# Reading a nanobody interface, mutant by mutant

The target is a Gp49-like protein (family PF05973) from Selenomonas, and the sequence shown may be one domain of it. The site spans strands and helices near its N-terminus, along with a C-terminal helix, and mixes acidic side chains with hydrophobic ones.

Target sequence: MNPVYEILMTEEVDDYIASLDEHAMTNKEAKQQLKRLYYQLELLEQLGTRAPKKICRYLRDDLWELRPGDDRIIFFVWQNGTIVLLHTFSKKSQKTPVQEIRTALRKKQQWEKDFSSR

Starting nanobody (VHH): QVQLVESGGGLVQAGDSLRLSCAASGLTFPFMTMGWFRQAPGREREFVASITRNGVTTYGTDSVKGRFAISRDNAKNTMYLQMNSLKPEDTAVYYCAATHFAVPGGNYRYWGQGTQVTVSS

Here is the predicted structure of the unmutated complex.
Amino acid sequence: MNPVYEILMTEEVDDYIASLDEHAMTNKEAKQQLKRLYYQLELLEQLGTRAPKKICRYLRDDLWELRPGDDRIIFFVWQNGTIVLLHTFSKKSQKTPVQEIRTALRKKQQWEKDFSSR
Amino acid sequence: QVQLVESGGGLVQAGDSLRLSCAASGLTFPFMTMGWFRQAPGREREFVASITRNGVTTYGTDSVKGRFAISRDNAKNTMYLQMNSLKPEDTAVYYCAATHFAVPGGNYRYWGQGTQVTVSS
């Protein structure tokens, strides 16, 4: 497999994946969610924001949303060839709440501050 | 739950080669960045090498880069460290470590128990 994009993530998103992995050993729903997430991450590595709209949608302010089941992961395209997963939340309504978008923007700004190679 | 078990350590002579293996269990191995660390007596733990899920490698020092090679076999859920031209300075406990998708400057989440490598002159 030769991916086009490298995926990086914040500690929050890493913690989310670790929790699914721990629960997947004994919980069928967690196992299914983990497999769904990894399929979507593989597509993101290959296609970036050109991934199917069922799994990847533009929000605003250069933020995008990955849609694994009832969970959402907000990401942005950072430096050429890199995608950064910023923030995760559980879907509670049809629209992404403005507060989740604001949180992701703060995390994007912090990421750029902390990891810019200027 | 991810568990990591190192093997392949032992006592060898300077100039010899040795191959370490790290067997991983858990559903997430193919999506992890894997790494090797080592700790010699009286010294701090030192980064040796890492390999992303897609095979991008990074080495800790120039002396390691020319002699050691990290690799992975996702079908077997196993990572390897091929160590060539071993020197007494390479004597250490070698640890396998793993984390989900790399975070620049981030810490590894999962660790093995370590395997001893001893290189005599």
């Amino acid at each position: 497999m030769n991916p086009v994009y490298e995926i990086l993530m914040t500690e929050e998103v890493d913690d989310y994946i670790a929790s699914l992995d721990e629960h997947a050993m004994t919980n069928k729903e967690a196992k299914q969610q983990l497999k769904r997430l990894y399929y979507q991450l593989e597509l993101l590595e290959q296609l970036g924001t050109r991934a199917p709209k069922k799994i990847c949608r533009y929000l605003r302010d250069d933020l995008w949303e990955l849609r694994p089941g009832d969970d959402r992961i907000i990401f942005f395209v950072w430096q050429n060839g890199t995608i950064v997963l910023l923030h995760t939340f559980s879907k509670k309504s049809q629209k992404t709440p403005v507060q989740e978008i604001r949180t992701a923007l703060r995390k994007k700004q912090q990421w750029e501050k902390d990891f810019s190679s200027r | 739950q991810v568990q990591l078990v190192e093997s392949g350590g032992g006592l060898v002579q300077a100039g010899d080669s040795l191959r370490l293996s790290c067997a991983a269990s858990g559903l997430t191995f193919p999506f992890m960045t894997m790494g090797w660390f080592r700790q010699a007596p009286g010294r701090e733990r030192e980064f040796v090498a890492s390999i992303t899920r897609n095979g991008v490698t990074t080495y800790g020092t120039d002396s390691v880069k020319g002699r050691f090679a990290i690799s992975r076999d996702n079908a077997k859920n196993t990572m390897y460290l091929q160590m060539n031209s071993l020197k007494p300075e390479d004597t250490a406990v070698y640890y396998c470590a793993a984390t989900h998708f790399a975070v620049p400057g981030g810490n590894y989440r999962y660790w093995g128990q370590g395997t001893q490598v001893t290189v005599s002159s």

Every structure and every effect on binding described here comes from computation, not experiment. Numbering runs sequentially along each chain, without an antibody scheme. All mutations are in the binder, and each mutant is made from, and compared with, the best design so far, initially the starting nanobody.

## The binder's CDR3 and CDR1 loops

What happens with F31→H/A102→P/P104→D, in CDR1 and CDR3?

Result: The mutant ranks worse. It cannot be placed reliably on the target, so only the old contacts offer clues. Binder F31 lay against target Y38, and binder P104 against target L8, W111 and F115. Aspartate may suit that hydrophobic patch poorly, but any of the mutations could be responsible.

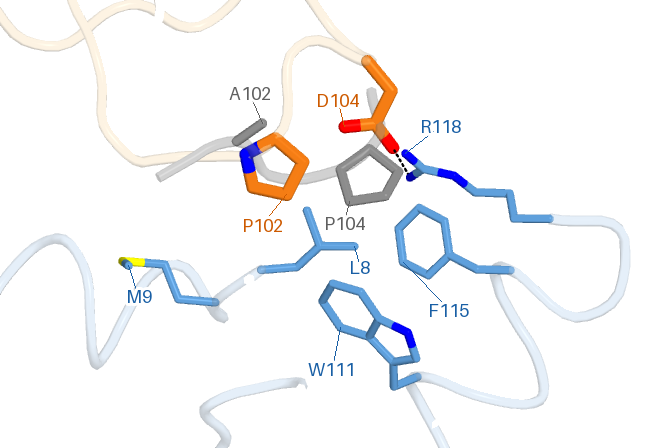
A102→P/P104→D near target L8, M9, W111 and F115, with old side chains gray, new ones orange and target residues blue. The close-ups each come from a single predicted structure, whose polar contacts are dashed; only those that persist from model to model count as bonds in the text.

How does H100→R in CDR3 fare?

Result: It is predicted to be neutral. The histidine hydrogen-bonded to target D14 and touched I17 and A18. Arginine forms salt bridges with target D14 and D21, but binder T28 loses its packing against D21, so gains and losses may cancel.

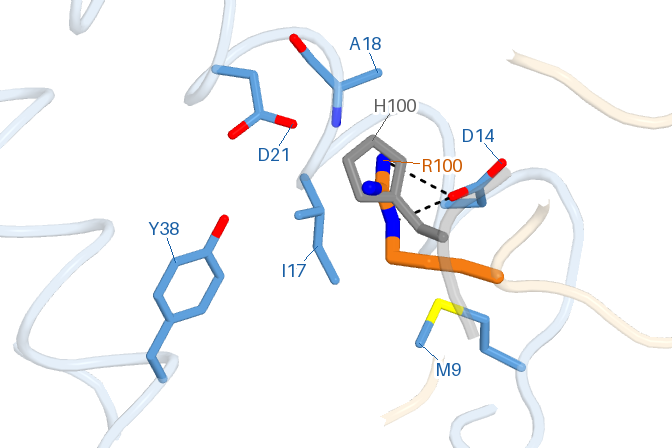
H100→R with target M9, D14, I17, A18 and D21.

What about A102→L/R109→Y/Y110→G, all in CDR3?

Result: Computed binding goes down, and no dependable pose emerges. Binder R109 had paired with target D14 and D15, which uncharged tyrosine cannot do in the same way. Binder A102 and Y110 only grazed the target, though replacing them might alter the loop's shape.

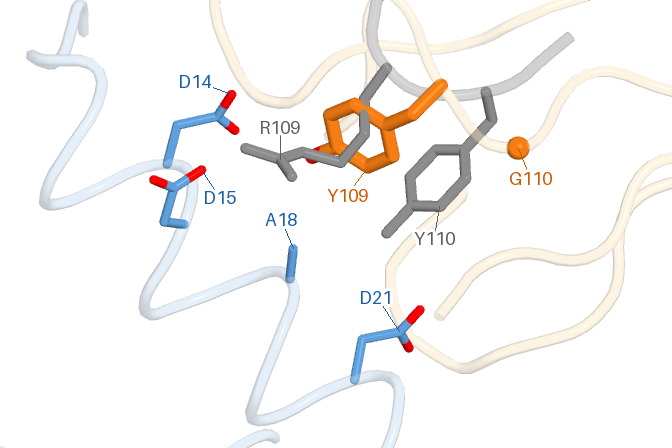
R109→Y/Y110→G beside target D14, D15, A18 and D21.

What does T28→Y do in CDR1?

Result: The ranking holds about steady. Threonine hydrogen-bonded to target D21 and touched L34 and Y38. Tyrosine keeps only the Y38 contact, where its larger surface may make up the difference.

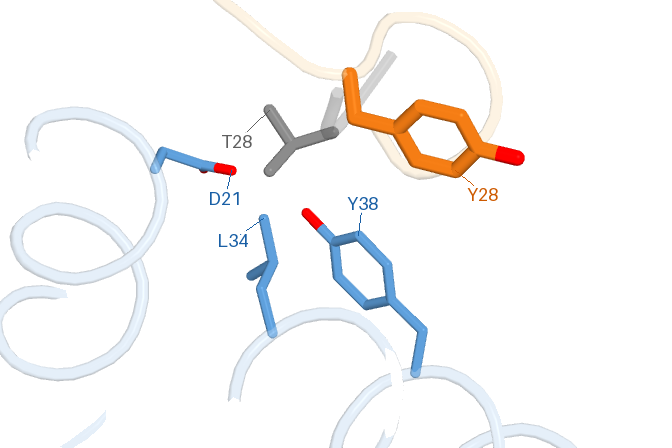
T28→Y with target D21, L34 and Y38.

And P104→V in CDR3?

Result: Computed binding hardly moves. Valine touches target F115, whereas proline also reached L8 and W111. The patch seems to tolerate another small nonpolar side chain, even with less contact.

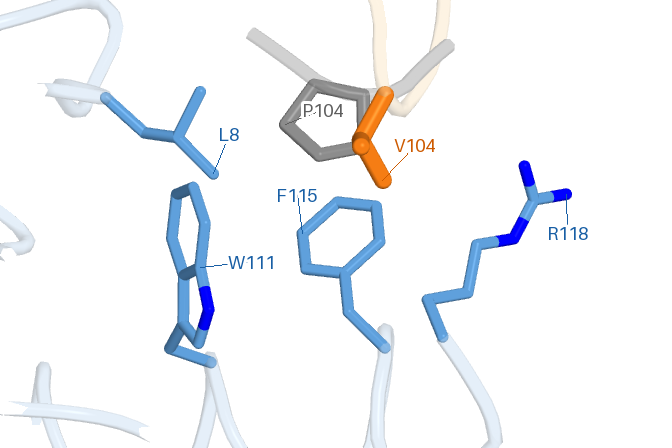
P104→V facing target L8, W111 and F115.

What follows from L27→E/F101→R/V103→F, across CDR1 and CDR3?

Result: The combination is predicted to be neutral. Binder position 27 trades contact with target K31 for a salt bridge to K35. Binder F101 had nestled among target I7, M9, Y38 and L41, while arginine instead pairs with E11. The new binder F103 reaches target W111 and F115. A similar rank can thus hide quite different contacts.

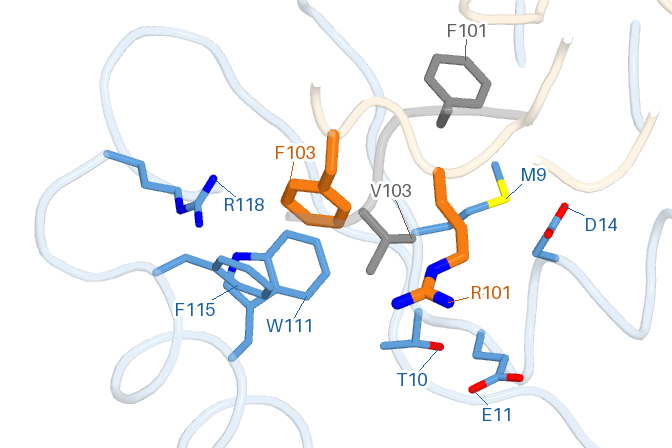
F101→R/V103→F near target E11, D14, W111 and F115, with the old binder laid onto the new pose.

How does T28→Y/T99→S, in CDR1 and CDR3, compare?

Result: It ranks about the same. Binder Y28 hydrogen-bonds to target D21 through its backbone but lacks threonine's packing. Binder position 99 only brushes target D14, whether threonine or serine.

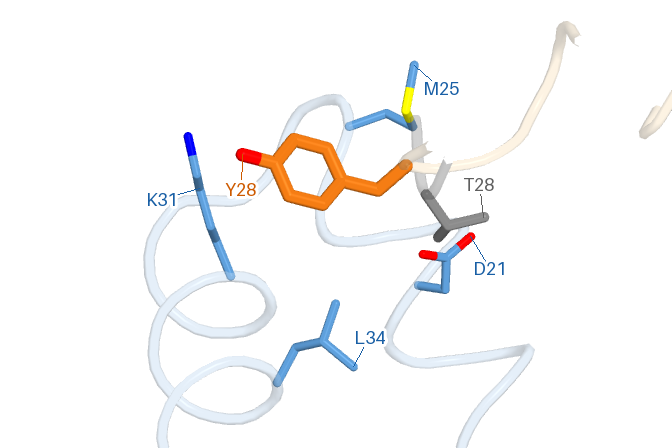
T28→Y near target D21, M25, K31 and L34, with the old binder laid onto the new pose.

## Around target Y38 and the acidic residues

What comes of F31→P/N54→R/Y110→F, one in each CDR?

Result: The mutant is predicted to bind worse. Its placement is uncertain, leaving the cause open. Proline removes the binder ring that met target Y38 and constrains the backbone. Arginine adds bulk where binder N54 touched target P3, and binder position 110 loses its hydroxyl.

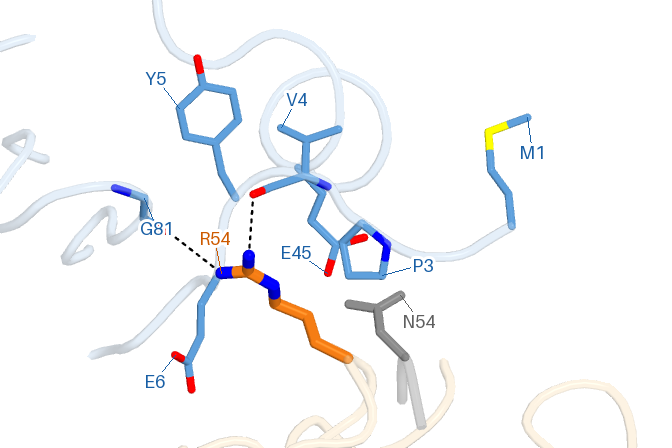
N54→R near target M1, P3, E6 and E45.

What is the effect of F31→L/H100→W/V103→L, in CDR1 and CDR3?

Result: This set is predicted to be deleterious, and it yields no trustworthy complex. Leucine keeps binder position 31 hydrophobic but not aromatic, while tryptophan may crowd the spot where binder H100 bonded to target D14. Neither explanation is tested separately.

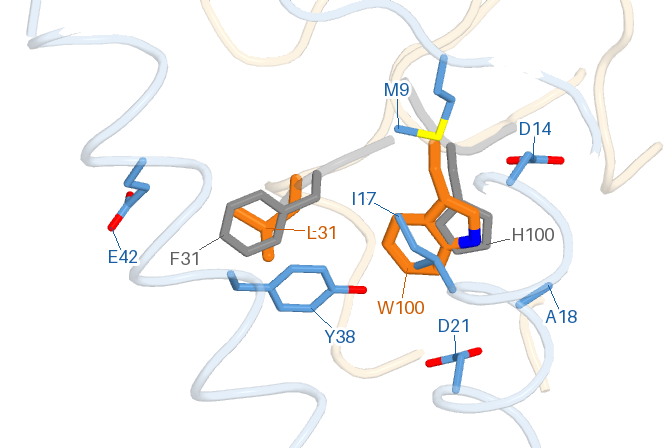
F31→L/H100→W among target D14, I17, A18 and Y38.

Where does T28→Y/F31→R/A102→P, in the same two loops, land?

Result: It ranks worse, again without a reliable pose. T28→Y was neutral alone, so suspicion falls on losing the binder F31 ring beside target Y38, on proline restricting CDR3, or on both.

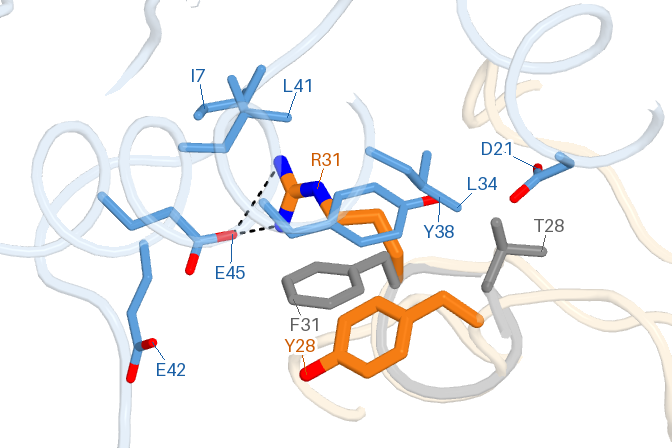
T28→Y/F31→R near target D21, L34, Y38 and E42.

What happens with the pair T28→Y/H100→R?

Result: Computed binding stays level. Binder R100 bridges to target D14 and D21, and binder F31 gains contact with target L41. Binder Y28 touches target Y38 but gives up threonine's hydrogen bond to D21. The pair behaves much like either mutation alone.

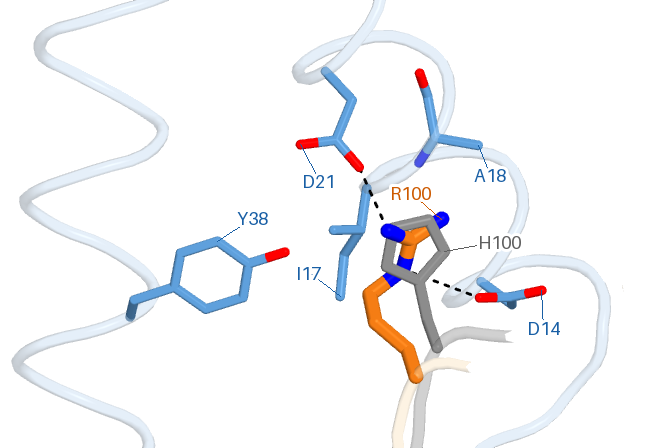
H100→R with target D14, I17, A18, D21 and Y38.

What happens with the pair T28→S/H100→R?

Result: The modelled interface improves, and this becomes the best design so far. Binder S28 keeps the hydrogen bond to target D21 and adds one to Y38. Binder R100 pairs with target D14 and also hydrogen-bonds to Y38. Arginine was neutral alongside threonine or tyrosine at binder position 28, so serine makes the difference here, perhaps by leaving room for this polar network. Serine is not tested without arginine.

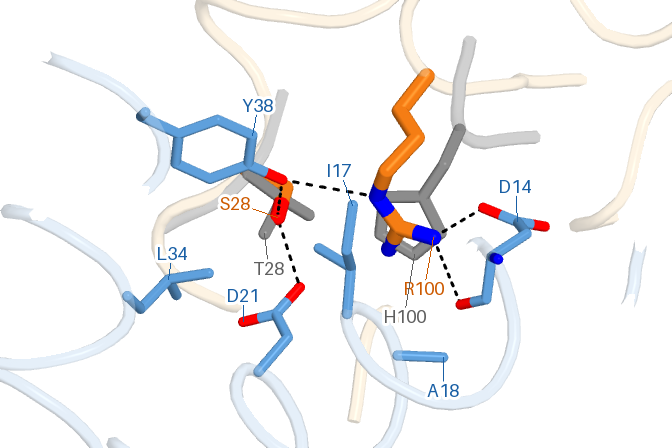
T28→S/H100→R around target D14, D21, L34 and Y38.

## The CDR3 tip and the CDR1 edge

With S28 and R100 in the binder, what does V103→S do?

Result: Computed binding goes up sharply, and the mutation is carried forward. Direct contacts do not explain this, since both side chains only skim the target near L8. Elsewhere, binder S28 gains a backbone hydrogen bond to target D21, binder R100 reaches target M9, and binder A102 meets target E6. Other contacts disappear, including the salt bridge from binder R109 to target D15. Serine may let the loops settle differently.

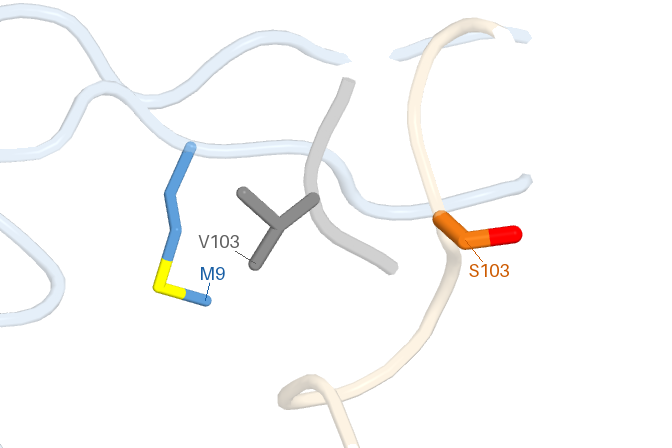
V103→S beside target M9.

How does L27→M in CDR1 fare?

Result: It is predicted to bind far worse. Leucine rested against target K31 and L34, with its backbone hydrogen-bonded to D21. Methionine scarcely reaches the target, and binder S28 loses its hydrogen bond to target Y38. Branched leucine may hold this edge in a way that flexible methionine does not. Glutamate was tolerated here earlier, but in a different background and with a salt bridge of its own.

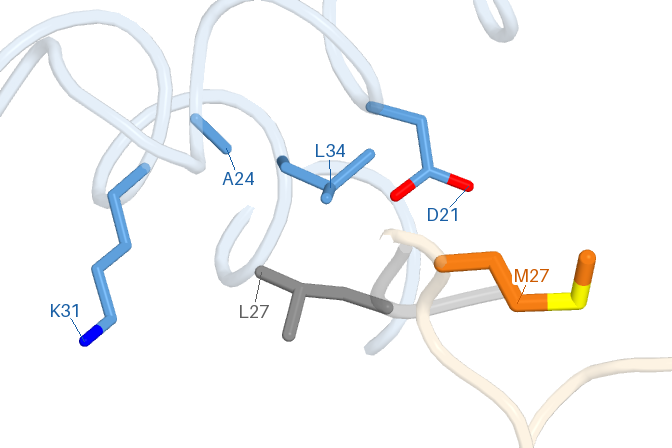
L27→M near target D21, A24, K31 and L34.

What about L27→I/S28→N/R109→Y, in CDR1 and CDR3?

Result: The mutant ranks far worse, and no credible pose is found. It alters both CDR1 residues that bonded to target D21 and removes the binder charge paired with target D14. Their shares of the loss cannot be separated.

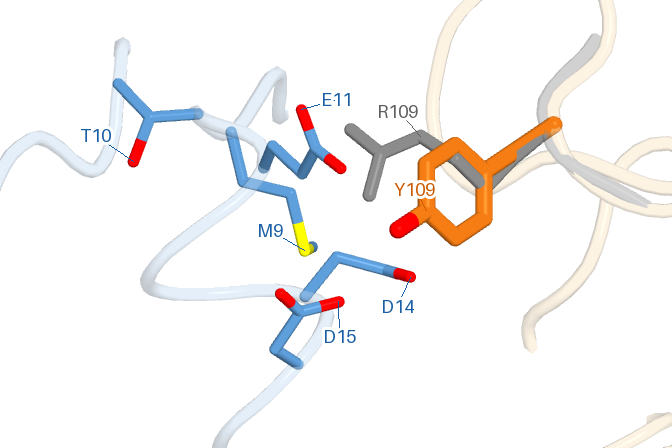
R109→Y near target E11, D14 and D15, with the mutant laid onto the earlier design's pose.

## The target's N-terminal strand and its surroundings

What follows from S28→I/A102→M, in CDR1 and CDR3?

Result: The modelled interface deteriorates badly. Isoleucine still touches target Y38 but loses serine's hydrogen bonds to D21 and Y38. The pose shifts, and binder M102 lies against target L8, W111 and F115, with its backbone bonded to M9 instead of I7. Binder L27 loses its hold on target D21 and K31, and binder R53 its salt bridge to target E42. The added hydrophobic contact apparently fails to repay these losses.

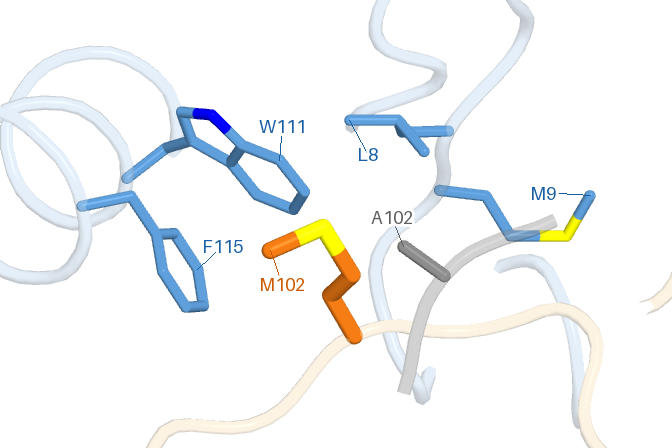
A102→M with target L8, M9, W111 and F115, with the old binder laid onto the new pose.

What is the effect of N54→H/A102→D/P104→I, in CDR2 and CDR3?

Result: The mutant is predicted to bind better and is kept. Binder N54 had hardly any contact by this stage, whereas histidine touches target P3 and hydrogen-bonds to E45 and the M1 backbone. Binder I104 retains proline's hydrophobic partners and adds target W78. Binder D102 keeps the backbone pairing with target I7 and adds a hydrogen bond to that backbone, though its charge sits close to the acidic E6 and E45. The gain belongs to the set, since none of these mutations is tested alone.

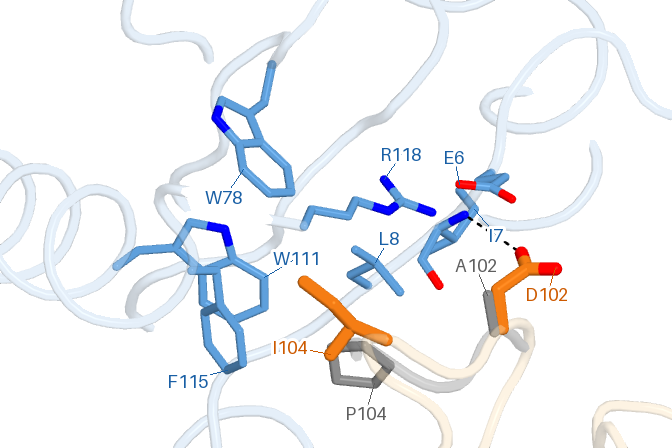
A102→D/P104→I among target E6, I7, L8, W78, W111 and F115.

## What this target wants from a binder

The best design overall carries T28→S/N54→H/H100→R/A102→D/V103→S/P104→I. It ranks far better than the start, and its interface is predicted with confidence.

Its sequence: QVQLVESGGGLVQAGDSLRLSCAASGLSFPFMTMGWFRQAPGREREFVASITRHGVTTYGTDSVKGRFAISRDNAKNTMYLQMNSLKPEDTAVYYCAATRFDSIGGNYRYWGQGTQVTVSS

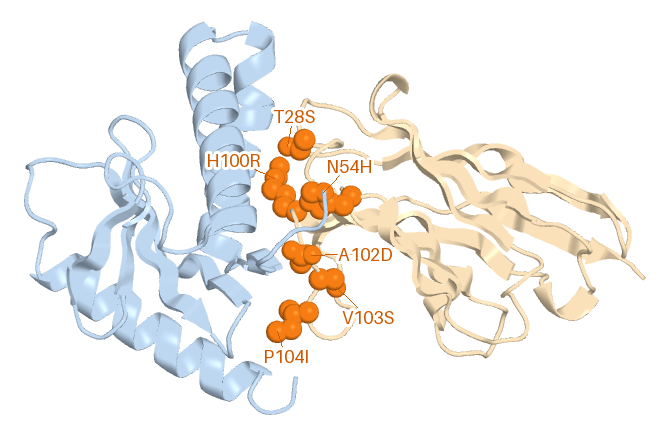
The whole final complex, with the target pale blue, the binder pale orange and side chains that differ from the start as orange spheres.

In CDR1, the predictions favor leucine at binder position 27, against target K31 and L34, and a small hydroxyl side chain at 28 that bonds to target D21 and Y38. They also favor keeping binder F31 beside target Y38, although it was only ever replaced together with other residues.

The target's acidic residues are met by positive charges and hydrogen-bonding groups. Binder R100 and R109 pair with target D14, which binder Y110 also hydrogen-bonds, and R100 reaches target D21 as well. Binder R53 and H54 engage the area around target E42 and E45.

At the CDR3 tip, the favored design has binder F101 against target I7, Y38 and L41, backbone pairing between binder position 102 and target I7, serine at binder position 103, and a nonpolar side chain at binder position 104 for target L8, W78, W111 and F115.

The clearest thing to avoid is methionine at binder position 27. On evidence from combined mutations only, the predictions also disfavor replacing binder F31 or Y110, and placing isoleucine or asparagine at binder position 28, proline, leucine or methionine at 102, aspartate at 104, or tyrosine at 109.